Designing a minibinder against a DUF1849 family protein

The starting design is a 93-residue minibinder that lays its N-terminal loop and helices 1 and 3 across the strands of its target, a DUF1849 family protein from Pseudomonadota (possibly one domain of it). All structures and binding effects here are computed, not measured.

Target sequence: MMTSQLFASCRRLIVVGAILFLSGAAEAQSGAPGLLSHRAVYGLSKHIGSASSDVTGVKGRLEITFEVACDGWRMEQYIGFRLYHAEGAGFEHIAHLSGWESTNGADFWFNTRSYQDRELSEELGGVARLDEPGASGETRFAKPEKETVPLPAGTIFPARHLAELIATAKAGKQHLTRTVFDGSTLDSPYEITAFIGLERAPGDENVPRIVSEKRSWSFRLAYFKLEAMQPSPEFELSAVLYENGVAGDMIYDYGDFSIDVKLRELEVLPVRECVK

Starting design: DDDDDFDDFDEDKFEFDGAMDDIMFELMAVLASGKNNSEDSIEALNDIREEAEEVYEDFKDSLDNDEAKSFYETLLDMIEAVMDWVEEKIKKK

This is the structural model for those sequences.
């Protein structure tokens, strides 16, 4: 490592604590945090290398929208796919996840609706607040039932998690574990352990131009229920992440089967203005 | 084979969902502001509730389903929760 003093030089010296957050990696390469407002569309297919018992095919689509806004980040995911089996009709899963996270990381809104075979199977919706960043807090659910549920100290929300993953990779570190509340299931928050590969070679001709010159890494994220004594995760995600927050090709691993998630379209979006 | 069985989106539903998500963005901006402990914040939250009602009224006849109403009711409950947080901060003063 070039001396950490030189990389973060005078701006990262502990003598001025505020410098550690403002002058470090964010100013040097990524901006604050340099995440791109974008929409990405992915095609879904069966992952061929997976050990699958009865799934013979997968067909579907994922759309991710991520927008930098005046006081935070807006996130949307629409995923729909059909699983095919050797016998019988296929199974269809559709989910729409949306959320908003404040810039200071203390406030988060979420709504998740899931459908199995076109029937609503689950709805989660609510608002989450930490007493301050890094502290404990609570989620006030509106769905499935009105309920207030505590969040443990150290909980973070999805946009902060993405920014920390990228910052960790830029620092040359190989792992990051965080407690993340994303409102995706009733088991949230999850303890998410990320393993980070070496920086990938630039200039991949098979990716959209907006990311072809960006630094990127392969990540593997494992999602664990809190308080679980089990060694296996509930879900795993492999992804290429670019330094601007765009996800490239991914693999969603549900245990019994896995889905290839291939980037098909990428569009830059404008920064959203606040309306009084 | 790669054809998207999911291209047949209900565009009115997507427009409604997008409009409601925009209102959620406004709601959370109140929480993130440095003024989330004042009567000005309560007034803003009431304006957001009125906006949500106007959007729902504009779309309810074209949507004609219980899903849109459920989402609207969820949004109203979220606004109420935020208002309670703001009121708690005002009283702690």
């Amino acid at each position: 490592m070039m001396t950490s003093q030189l990389f973060a030089s005078c701006r990262r010296l502990i003598v001025v604590g505020a410098i550690l957050f403002l002058s470090g990696a964010a100013e040097a390469q990524s901006g604050a945090p340099g995440l791109l407002s974008h929409r990405a569309v992915y095609g879904l297919s069966k992952h061929i290398g997976s050990a699958s018992s009865d799934v013979t095919g997968v067909k579907g689509r994922l759309e991710i929208t991520f927008e930098v806004a005046c006081d935070g980040w807006r996130m949307e995911q629409y995923i729909g796919f059909r699983l095919y089996h050797a016998e019988g009709a296929g199974f269809e899963h559709i989910a729409h996840l949306s959320g908003w996270e404040s810039t200071n990381g203390a406030d988060f809104w979420f709504n998740t609706r899931s459908y199995q075979d076109r029937e609503l199977s689950e709805e989660l919706g609510g608002v989450a607040r930490l007493d301050e960043p890094g502290a404990s807090g609570e989620t006030r659910f509106a769905k499935p039932e009105k309920e207030t549920v505590p969040l443990p100290a150290g909980t973070i929300f999805p946009a902060r998690h993405l920014a920390e993953l990228i910052a960790t990779a830029k620092a040359g570190k190989q792992h990051l574990t965080r407690t993340v509340f994303d409102g995706s299931t009733l088991d949230s928050p999850y303890e998410i352990t990320a393993f980070i590969g070496l920086e990938r070679a630039p200039g991949d001709e098979n990716v959209p131009r907006i990311v072809s010159e960006k630094r990127s890494w392969s990540f593997r994220l494992a999602y664990f229920k809190l308080e679980a004594m089990q060694p296996s995760p509930e879900f795993e995600l492999s992804a290429v992440l670019y330094e601007n927050g765009v996800a490239g090709d991914m693999i969603y691993d549900y245990g019994d089967f896995s889905i290839d998630v291939k980037l098909r379209e990428l569009e830059v979006l404008p920064v959203r203005e606040c309306v009084k | 084979d790669d054809d998207d069985d999911f291209d047949d989106f209900d565009e009115d539903k997507f427009e409604f969902d997008g409009a409601m998500d925009d209102i959620m963005f406004e709601l959370m901006a109140v929480l993130a502001s440095g003024k989330n402990n004042s009567e000005d914040s309560i007034e803003a939250l009431n304006d957001i509730r009125e906006e949500a009602e106007e959007v729902y009224e504009d779309f309810k006849d074209s949507l004609d389903n219980d899903e849109a109403k459920s989402f609207y009711e969820t949004l109203l409950d979220m606004i109420e929760a935020v208002m309670d947080w703001v009121e708690e901060k005002i009283k702690k003063k």

The binder's acidic loop pairs with target R61. Helix 1 sets nonpolar side chains against target W100 and W109, while helix 3 runs past target V127, R140 and K143. Each mutant is made from, and compared with, the best binder so far, called the working design.

1. What happens with E88→K, near the end of helix 3? Result: Predicted binding is about the same, and E88 stays. The mutation replaces a salt bridge to target R140 with two neighbouring positive charges. That bridge may be dispensable, or new contacts elsewhere, such as binder D21 pairing with target R74, may compensate.

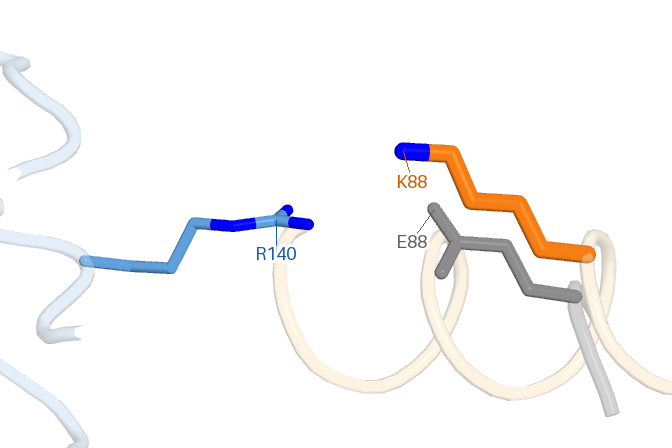
E88→K beside target R140, with the old side chain gray, the new one orange and target residues blue. Only one of the repeated predictions is pictured each time, with dashes for its possible hydrogen bonds; the text counts only contacts that most of the models share.

2. How does M24→F in helix 1 affect binding? Result: No real change is predicted, so M24 remains. Both side chains rest against target W109, and the aromatic ring finds no additional partner. Either nonpolar group seems adequate here.

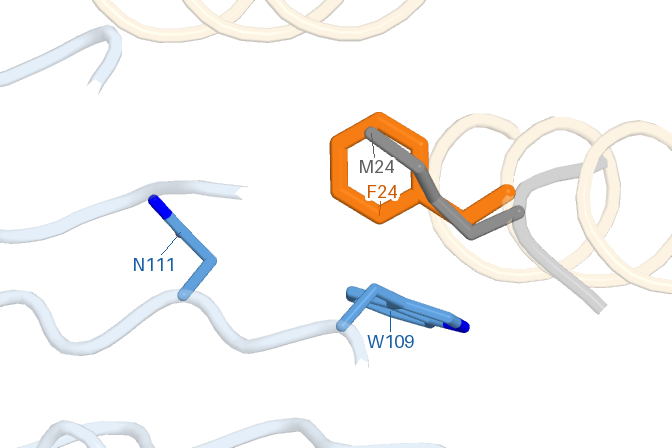
M24→F with target W109 and N111.

3. What do F25→I in helix 1 and F71→W in helix 3 do together? Result: The pair is predicted to improve binding and enters the working design. Binder I25 keeps the contact with target W100 but trades target A69 for R74. Binder W71 retains target N111 and R113 and also reaches W109. Binder D22 loses its salt bridge to target R74. The larger ring may cover the surface better, but neither mutation is tested alone.

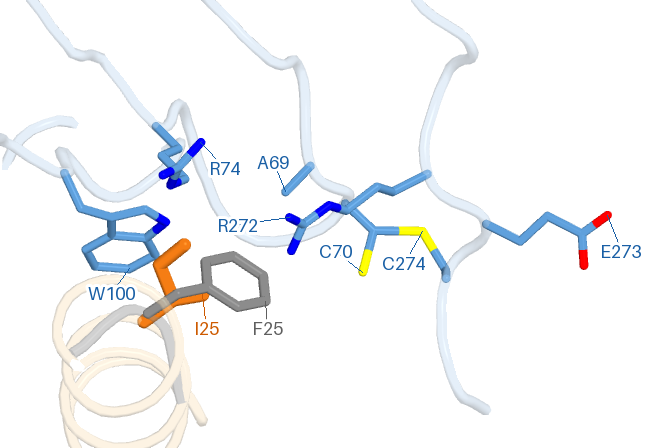
F25→I with target A69, C70, R74, W100 and R272.

4. What follows from K13→E in helix 1 with E80→H in helix 3? Result: Predicted binding is far weaker, and both are discarded. Originally, binder K13 lies near the similarly charged target R113, and binder E80 forms a salt bridge with target K146. Losing that bridge could matter, but the mutant cannot be placed reliably on the target, so its contacts offer no explanation.

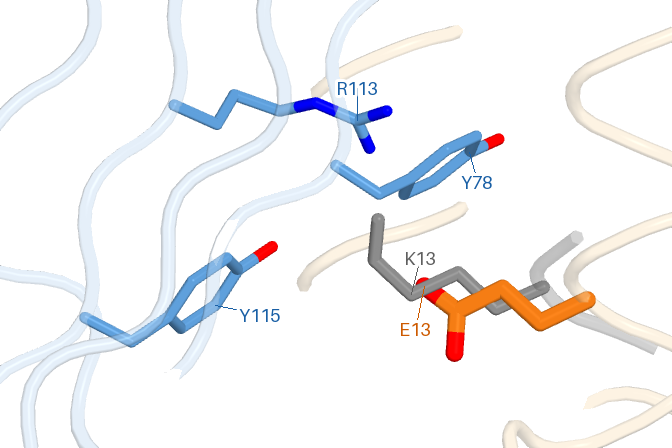
K13→E with target Y78, R113 and Y115.

5. How does D8→Y in the N-terminal loop fare? Result: This mutant is predicted to bind more tightly and becomes the working design. The aspartate only grazes target R118, whereas tyrosine lies against target I94 and R118 and hydrogen-bonds to R82. A ring with a polar tip probably suits this mixed nonpolar and charged patch, outweighing small contact losses along helix 3.

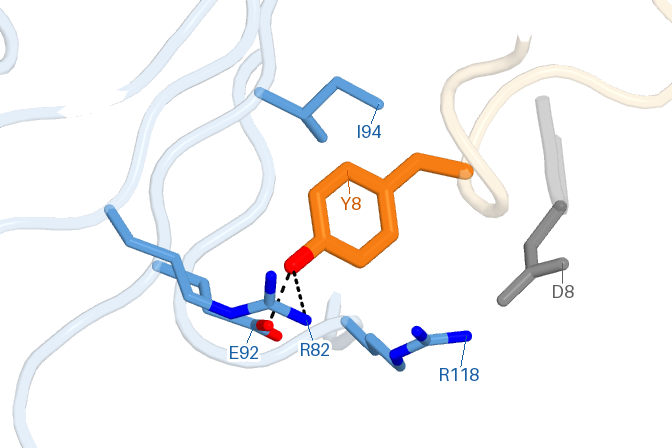
D8→Y with target R82, E92, I94 and R118.

6. What is the effect of M28→T in helix 1? Result: It is predicted to weaken binding greatly, and M28 is kept. Methionine nestles among target W100, D107, F108, W109 and V127. Threonine loses these partners and meets target R74 and G99 as the binder repositions. A short, polar side chain apparently cannot fill the space that anchors this helix.

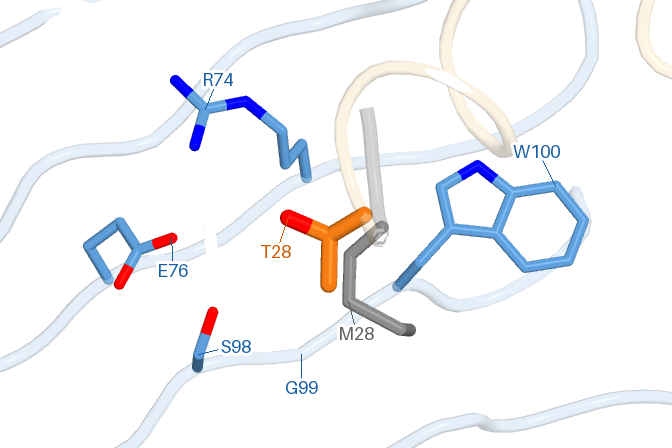
M28→T with target R74, G99 and W100, the old binder laid onto the new pose.

7. What comes of M78→Y with A81→I, both in helix 3? Result: Predicted binding is stronger, and both are carried forward. Binder Y78 keeps target W109 and G126, adds G125 and A142, and hydrogen-bonds to N111. It gives up target V127, which binder I81 now touches along with R140. Glycines leave room for a flat ring, and isoleucine offers more nonpolar surface than alanine, so the two may complement each other. Their separate contributions are unknown.

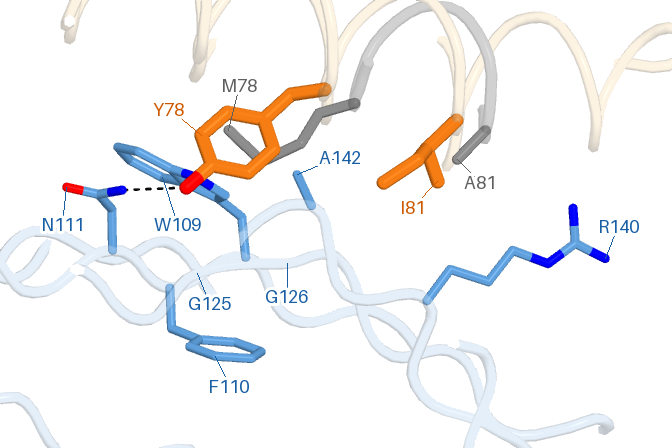
M78→Y and A81→I with target W109, N111, G125, G126, R140 and A142.

8. What does D2→I in the N-terminal loop do? Result: Predicted binding is essentially unchanged, so D2 stays. A salt bridge to target K59 gives way to contacts with target G43 and R264, perhaps an even trade at a flexible chain end.

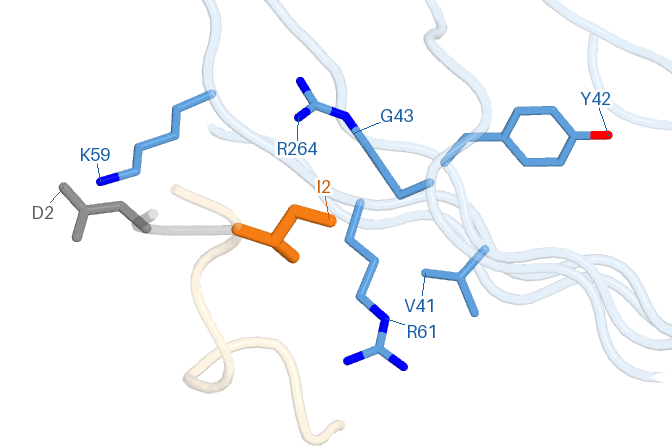
D2→I with target G43, K59, R61 and R264.

9. How do A29→V in helix 1 and W85→M in helix 3 affect binding? Result: They make little predicted difference and are not kept. Binder A29 only brushes target C274, while valine settles against target C70. At binder position 85, methionine preserves contact with target V127 and R140 but loses R129 and E138. A gain may offset a loss, or both may be minor.

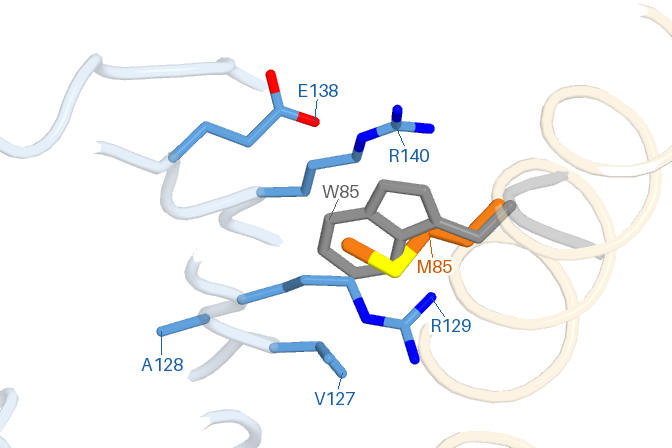
W85→M with target V127, R129, E138 and R140.

10. What happens with D4→E in the N-terminal loop and D84→L in helix 3? Result: Predicted binding holds level, and the working design stands. Despite keeping its charge, binder E4 loses the salt bridge to target R61 and finds no lasting partner. Binder position 84 only skims target R140 with either side chain. Neither site appears decisive.

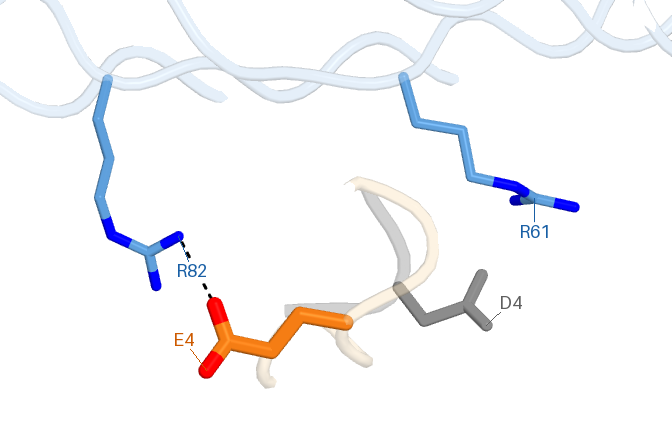
D4→E with target R61 and R82.

11. What about E26→R in helix 1 with D77→E in helix 3? Result: The mutant is predicted to bind about as well and is set aside. Binder position 26 makes no persistent target contact with either charge. The longer binder E77 moves its salt bridge from target K146 to K143 and touches A142, plausibly exchanging one lysine for an equivalent partner.

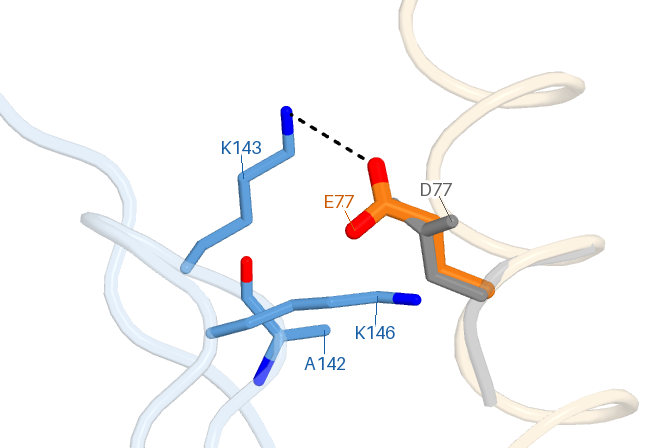
D77→E with target A142, K143 and K146.

12. What do Y78→W and I81→K in helix 3 do together? Result: They are predicted to impair binding severely, so binder Y78 and I81 remain. Tryptophan loses target W109 and the hydrogen bond to N111, lying toward target V127 and R140 instead. Lysine holds no stable contact, and binder L31 in helix 1 loses target D107 and R129. The bulkier ring may fit poorly, or target R140 may repel the lysine; this pair cannot separate those causes.

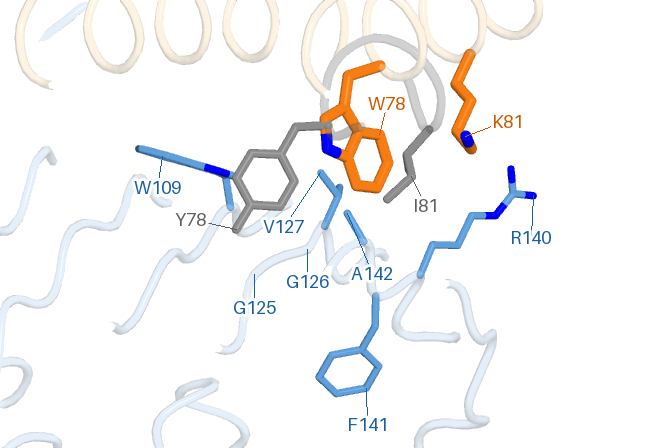
Y78→W and I81→K with target W109, G126, V127, R140 and A142.

13. How does D1→N at the binder's N-terminus fare? Result: It is predicted to leave binding much the same, and D1 is retained. Aspartate has no regular target partner and asparagine merely grazes target K59, so this charge seems to matter little.

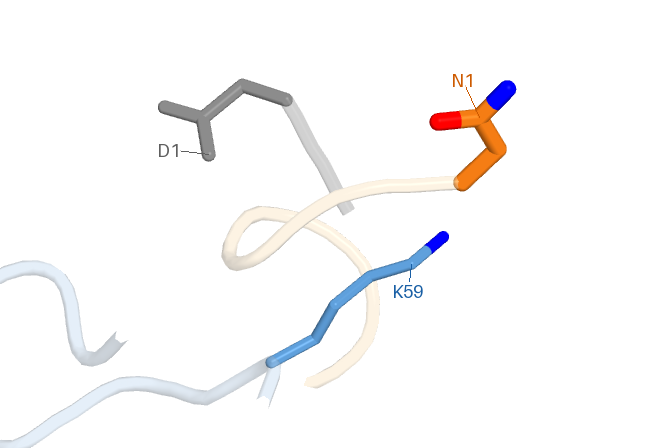
D1→N with target K59, the old binder laid onto the new pose.

14. What follows from E67→V with I81→F, both in helix 3? Result: The mutant is predicted to bind much more weakly, and neither mutation is adopted. Valine loses binder E67's hydrogen bond and contact with target Y115. Phenylalanine keeps target V127 and R140 and adds W109, F141 and A142, but the binder moves, separating its M24 from target W109 and its M28 from target D107. The lost hydrogen bond, an oversized ring or both could be responsible.

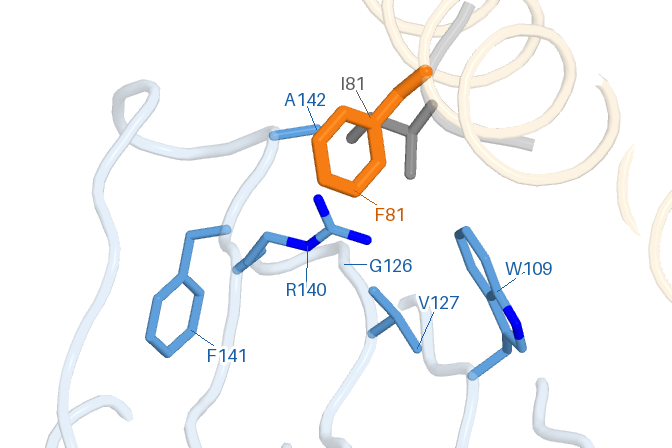
I81→F with target W109, V127, R140, F141 and A142, the old binder laid onto the new pose.

The best design overall is mutant 7, carrying D8→Y, F25→I, F71→W, M78→Y and A81→I. It is predicted to bind far more tightly than the start, with a confidently modelled interface.

Final design: DDDDDFDYFDEDKFEFDGAMDDIMIELMAVLASGKNNSEDSIEALNDIREEAEEVYEDFKDSLDNDEAKSWYETLLDYIEIVMDWVEEKIKKK

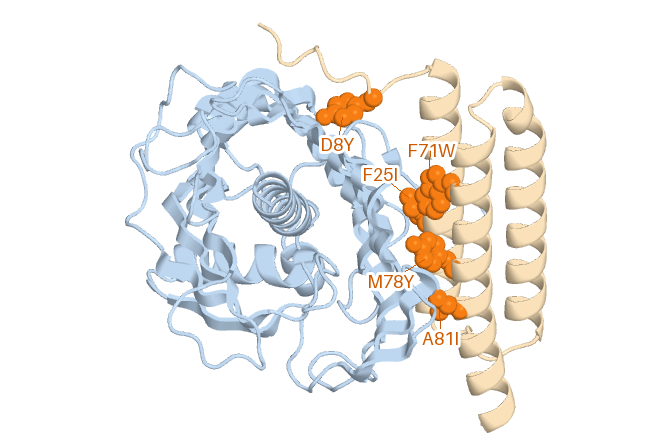
The final complex, with the target pale blue, the binder pale orange and side chains that differ from the start as orange spheres.

What does this target want? The predictions favor well-fitted nonpolar side chains across its strands. Binder position 28 has the clearest case: a long methionine among target W100, F108, W109 and V127. Tyrosine at binder position 8 helps beside target I94, although its hydrogen bond goes to the target G80 backbone in the final model. Judged only in pairs, the favored binder residues are I25 by target W100, W71 by target R113, Y78 bonding to target N111, and the medium-sized I81 against target V127.

The predictions argue against a short, polar residue at binder position 28. They also disfavor binder W78 with K81, V67 with F81, and E13 with H80, so keeping E67 beside target Y115 and E80 beside target K146 is prudent. The outlying charges at binder positions 1, 2, 4, 26 and 88 appear negotiable.